The target is a putative acyl carrier protein from Enterobacteriaceae, possibly just one domain of it. Its site is a largely hydrophobic helical surface, bordered by acidic residues and a short loop, and the binder is a nanobody.

Target sequence: MVNREIVMDYILSCLQDLVENGVEIKPDSDLVNDLGLESIKVMDLLMMLEDRFDISIPINILLNVKPPAQLMETLLPWLENK

Starting nanobody: QVQLVESGGGSVQAGGSLRLSCAASGTLSNVLYFGWFRQAPGKEREGVAALKPEDGSTYYADSVKGRFTVSLDNAKNTVYLQMNSLKPEDTALYYCAALKVIVDPYGEQMLRFYWGQGTQVTVSA

Here is the predicted structure of the unmutated complex.
């Protein structure tokens, strides 16, 4: 069973690896405006999520994802159905 | 299904150049990005360069900007990575990737990575 806390912790851990040192990452941080992620870093994030959870990523993640919490909420239904 | 076959890897001295090729075949409609990733020993795979076939936009990791160029030959369905001014830290297994929109059995649009087997690049000091 996939726990919401586990999913959120992994997302934040991935973002910590992708974001410049010293930038604080919160569940409500904006991936582009607050964290400065460019397209190549977003592709890194998608790869990490696909590898960790062994799922195809819903396209909505590209269209609707702004903060880590929204990313988690978008992924959870697909992870629970796995 | 997308099949990706890399070539062009090898050994070169620092300051040298290599050109990697990635022949793409299979169902290539709805590919949003072609890209190059690399994995150095003991490190996680990281994005190096990407190209958006729709409009030709290119994107690069900061560590390779100005040195690497990604391009696409649509007639040959081949993606290239021109690597100039190579440094020892560029040593890695380089993977070609395609990020494609697929439709699952329930009609939902999903994103899927397709990967090549990788080609080794070694840069000696």

Numbering runs sequentially along each chain rather than following an antibody scheme. All structures and binding effects here were computed, not measured in a lab. Each design was made from the best one so far, the incumbent, and compared with it.

F113->T replaced a CDR3 ring that lay against target L46, M47 and E50. It was predicted to be a weaker binder than the incumbent. The complex could not be modelled reliably, perhaps because threonine is too small and polar to cover that patch.

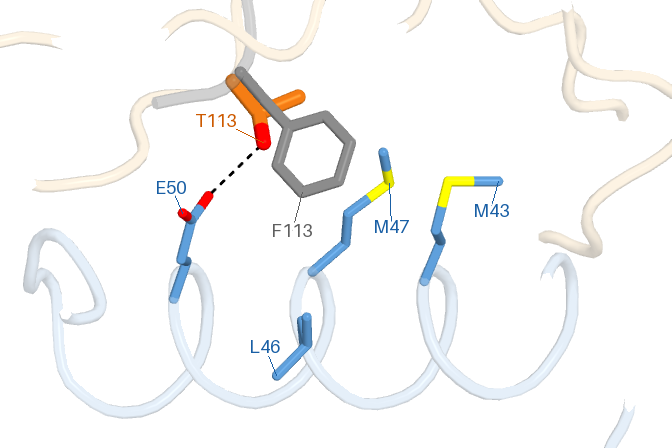
F113->T beside target M43, L46, M47 and E50, with the old side chain gray, the new one orange and target residues blue. These views use one predicted model apiece and draw its polar contacts as dashes; only those that persist from model to model count as bonds in the text.

L99->A + F113->N changed the same ring plus a CDR3 leucine resting on target M43. Predicted engagement fell, and no dependable binding mode emerged. Both mutations remove hydrophobic bulk, so either could have been responsible.

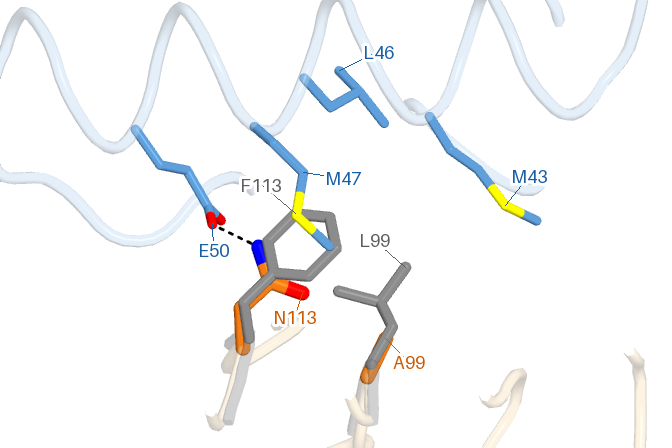
L99->A + F113->N near target M43, L46, M47 and E50.

V31->I + F113->L paired a CDR1 position lacking stable target contact with the ring over target L46, M47 and E50. The computed verdict was worse binding, with the placement uncertain. Hydrophobicity alone may not replace a flat ring, although V31->I was never tested separately.

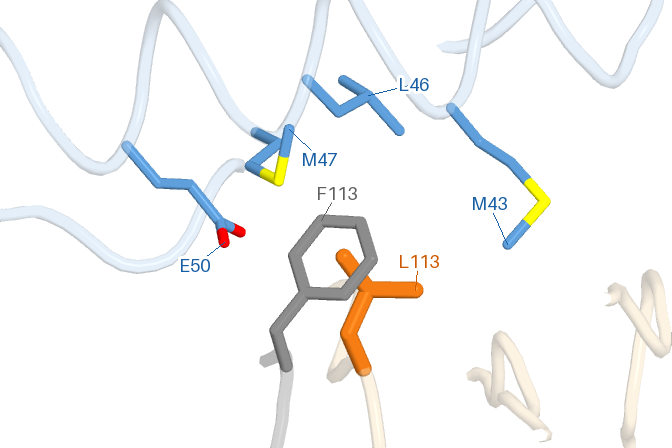
F113->L near target M43, L46, M47 and E50.

Q109->T altered a CDR3 residue that touched target I59 and hydrogen-bonded to it, backbone to backbone. The change was predicted to be neutral and was not kept. Threonine preserved both interactions, as one might expect when the hydrogen bond needs no side chain.

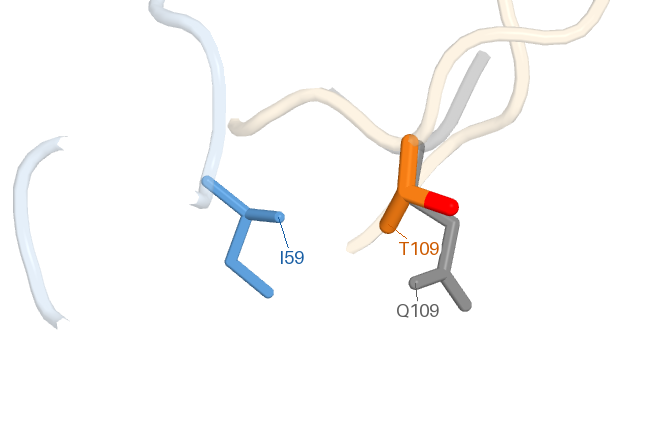
Q109->T next to target I59.

L99->W enlarged the leucine on target M43. This variant was a weaker binder in the model and had no trustworthy docked position. The indole may have been too bulky for the space.

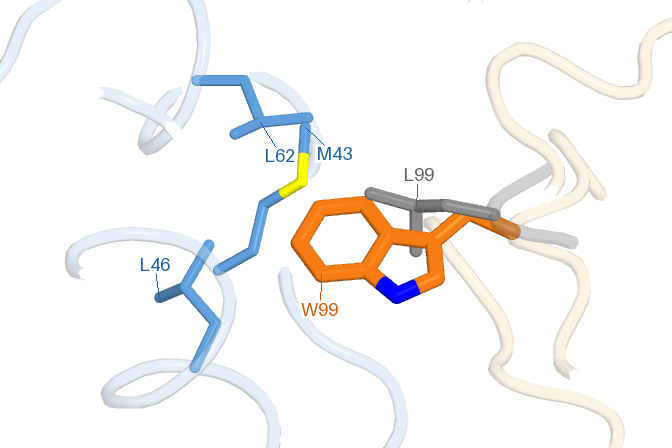
L99->W near target M43, L46 and L62.

L111->F changed a CDR3 residue that paired its backbone with target I57 and leaned on I59 and L62. Modelled engagement was reduced, and the arrangement became uncertain. A rigid ring may have crowded the backbone pairing.

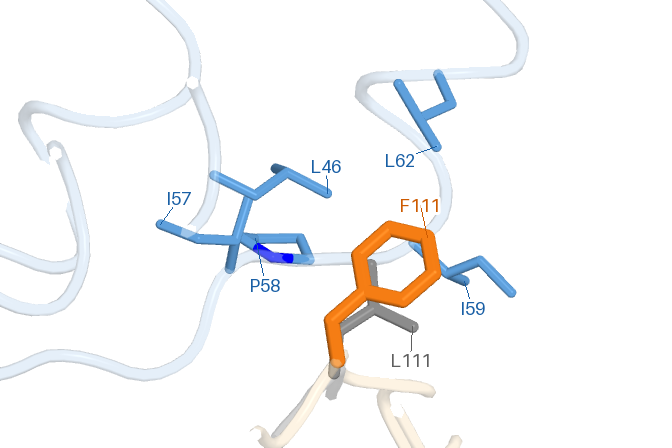
L111->F among target L46, I57, P58, I59 and L62.

I102->H + L111->V combined that leucine with a CDR3 isoleucine that grazed target S56. Predicted binding improved, making this the incumbent. H102 still only brushed S56, while V111 kept the backbone bond and sat against target I57 and I59, no longer reaching L62. Binder L32 also met target I59, and binder R112 formed a salt bridge with target E50. A shorter side chain may have let the loop settle closer, but this design could not separate the two mutations.

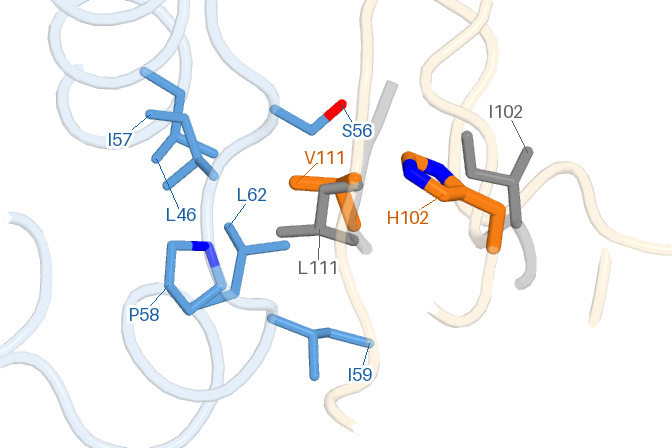
I102->H + L111->V with target L46, S56, I57, P58, I59 and L62.

Y106->F removed the hydroxyl from a CDR3 ring that skimmed target W78 and N81. Binding was computed to be about the same, so tyrosine stayed. Phenylalanine made fuller contact with both residues, but apparently that mattered little at this edge.

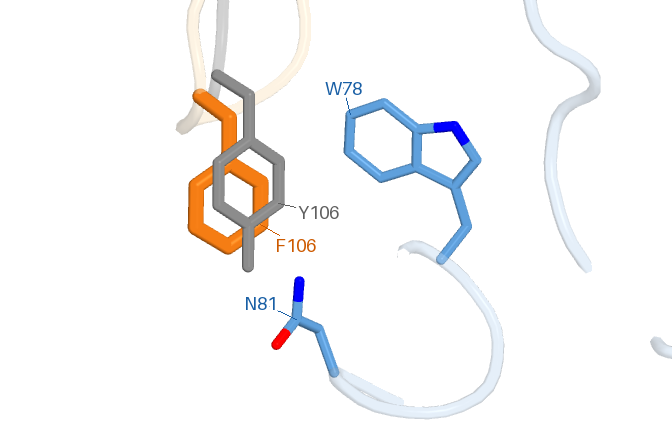
Y106->F beside target W78 and N81.

Y33->R swapped a CDR1 ring lying on target M43. The result was a stronger predicted binder and the new incumbent. R33 touched both M43 and L62 on the target, while binder L99 gained contact with L62 and binder F113 with M43. No salt bridge appeared for R33, so the benefit probably came from its long, flexible chain fitting where a ring could not.

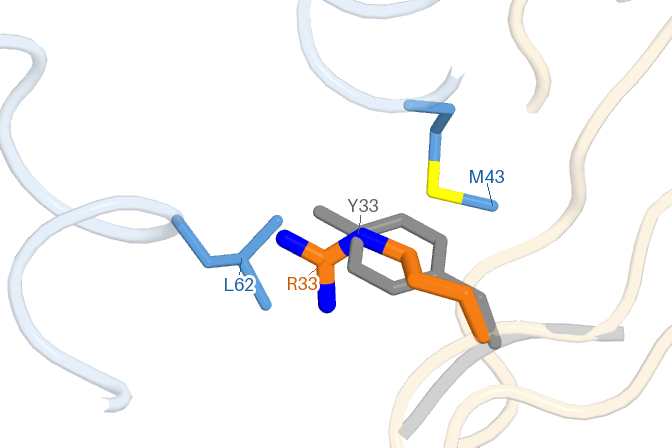
Y33->R with target M43 and L62.

A50->T + L99->I changed a CDR2 alanine just within reach of target I40 and M43, and the leucine now on target L62. Predicted engagement dropped sharply, leaving no credible model of the complex. Both mutations add branching next to the backbone, which a tight interface might not accommodate.

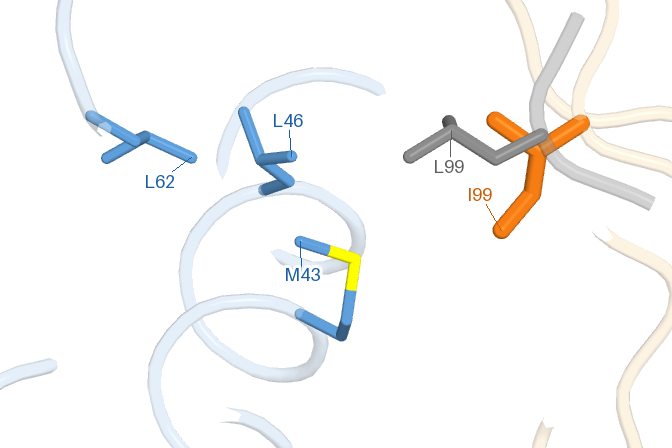
L99->I near target M43, L46 and L62.

V111->A trimmed the valine that contacted target I57 and I59. The computed verdict was much worse binding. The backbone bond to I57 survived, but the side-chain packing vanished and binder R33 lost target L62. Alanine likely left a gap.

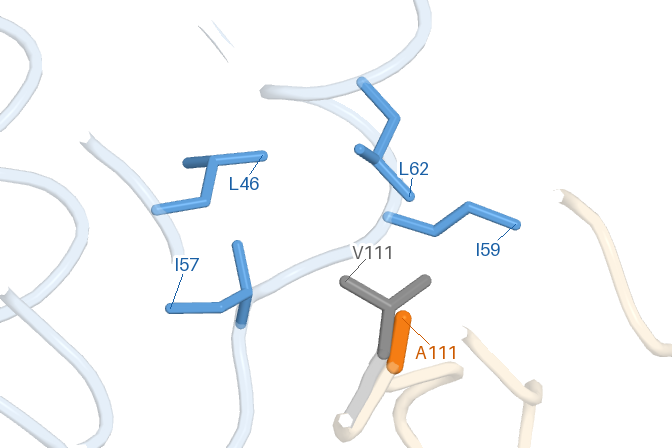
V111->A with target L46, I57, I59 and L62.

R33->Y + F113->L reverted the arginine on target M43 and L62 and replaced the ring spanning target M43, L46, M47 and E50, whose backbone also hydrogen-bonded to E50. The pair was predicted to hurt binding badly, and the nanobody could not be placed with confidence. Undoing the arginine's gain probably contributed, so the leucine's share was unclear.

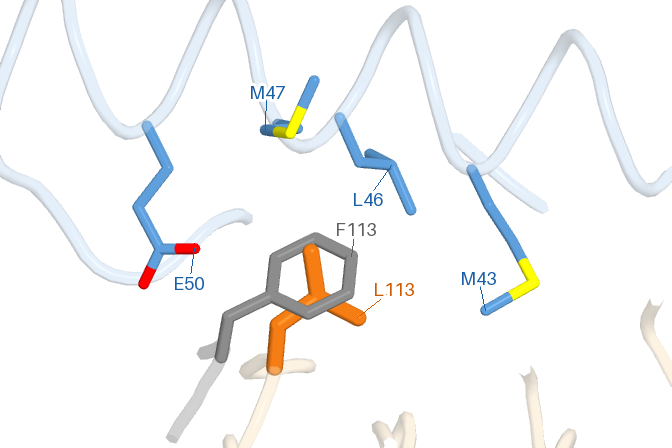
F113->L against target M43, L46, M47 and E50.

R33->F put a plain ring in place of the arginine touching target M43 and L62. It was modelled as a weaker binder. F33 reached only M43, binder L99 switched from target L62 to M43, and binder F37 lost M43. Like tyrosine, phenylalanine seemed unable to support the packing around L62.

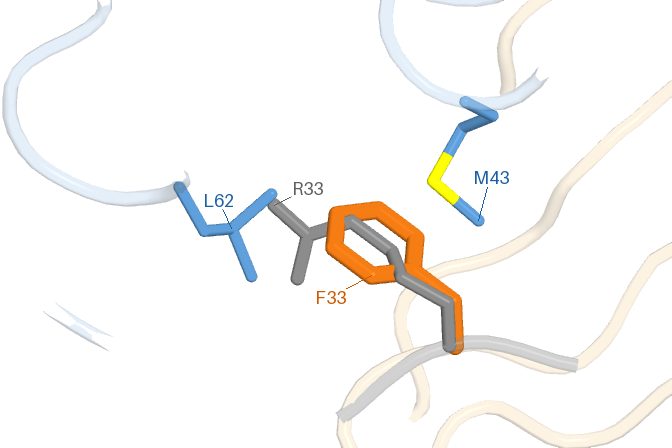
R33->F with target M43 and L62.

F34->L + P53->V altered CDR1 and CDR2 residues that had no persistent contact with the target. Predicted engagement improved, and this became the incumbent. Neither new residue made a lasting contact either, so the interface did not explain the gain. An indirect effect of one or both on loop shape was possible.

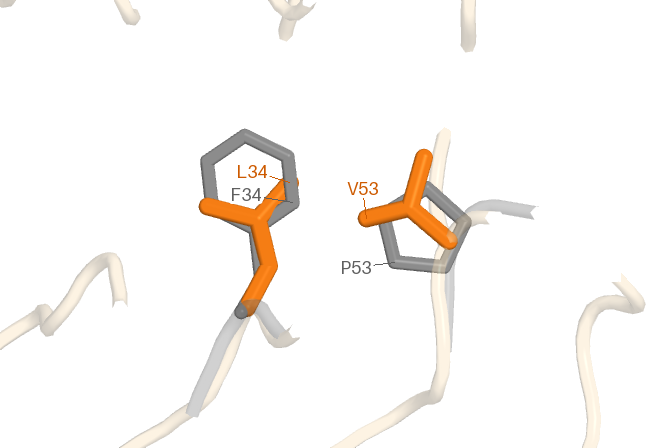
F34->L + P53->V, with no target residue close enough to draw.

E108->F + Q109->T changed the CDR3 glutamate on target W78 and its neighbour, which paired with target I59. Computed binding worsened greatly, with no reliable bound arrangement. Q109->T had been neutral alone, which cast suspicion on the phenylalanine or the combination, though the incumbent had since changed.

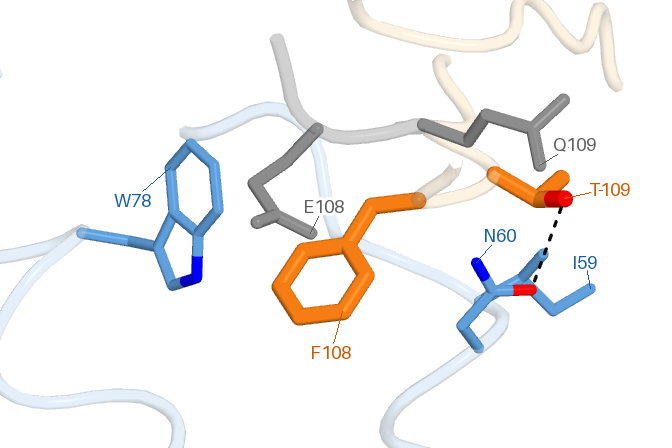
E108->F + Q109->T near target I59, N60 and W78.

V111->L restored the original leucine where valine sat against target I57 and I59. This was predicted to hurt binding substantially. Leucine kept the backbone bond but traded its I57 packing for L62, which binder L99 then lost. The longer side chain probably competed for that space, supporting valine's role in the earlier paired gain.

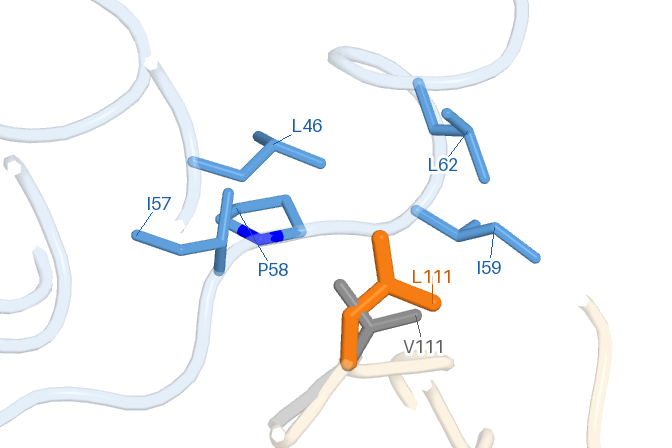
V111->L among target L46, I57, P58, I59 and L62.

E108->F + V111->L changed the glutamate on target W78 together with the valine on target I57 and I59. The variant was a far weaker predicted binder. F108 still touched W78, L111 again took over target L62 from binder L99, and binder E44 came close to the similarly charged target D17. V111->L alone had been very costly, so all one could say of F108 was that it offered no rescue.

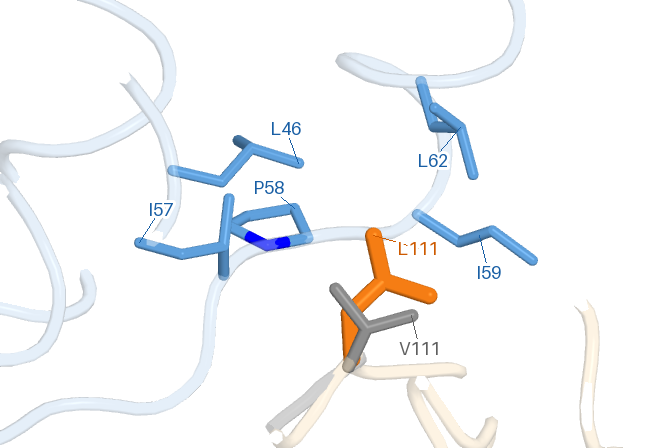
V111->L with target L46, I57, P58, I59 and L62.

The best design overall carried Y33->R + F34->L + P53->V + I102->H + L111->V. It was predicted to bind far better than the start, with moderate confidence in the interface. In its model, binder H102 also hydrogen-bonded to target S56.

Final nanobody: QVQLVESGGGSVQAGGSLRLSCAASGTLSNVLRLGWFRQAPGKEREGVAALKVEDGSTYYADSVKGRFTVSLDNAKNTVYLQMNSLKPEDTALYYCAALKVHVDPYGEQMVRFYWGQGTQVTVSA

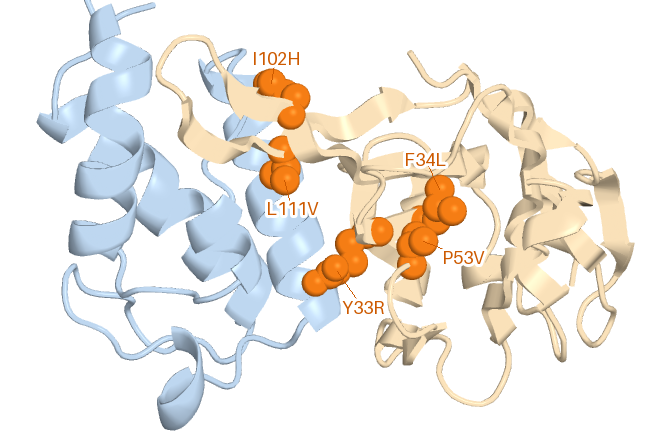
The whole final complex, with the target pale blue, the binder pale orange and the side chains that differ from the start as orange spheres.

For this target, the predictions favor closely fitted cover of the hydrophobic surface formed by M43, L46, M47, I57, I59 and L62. On the binder, that means phenylalanine at 113, leucine at 99, a long, flexible arginine at 33 and a compact valine at 111. Binder 109 and 111 should keep their backbone pairing with target I59 and I57. Binder F37, R45 and W115 on target M47, M110 along the target loop, and the salt bridges from R112 and K65 to target E50 and E38 complete the core of the modelled interface, though none was mutated.

The predictions argue against small polar residues at binder 113, tryptophan at 99, tyrosine or phenylalanine at 33, and either shrinking or enlarging the valine at 111. Conservative swaps at 106 and 109 were tolerated individually, while phenylalanine at 108 appeared only in pairs that fared badly.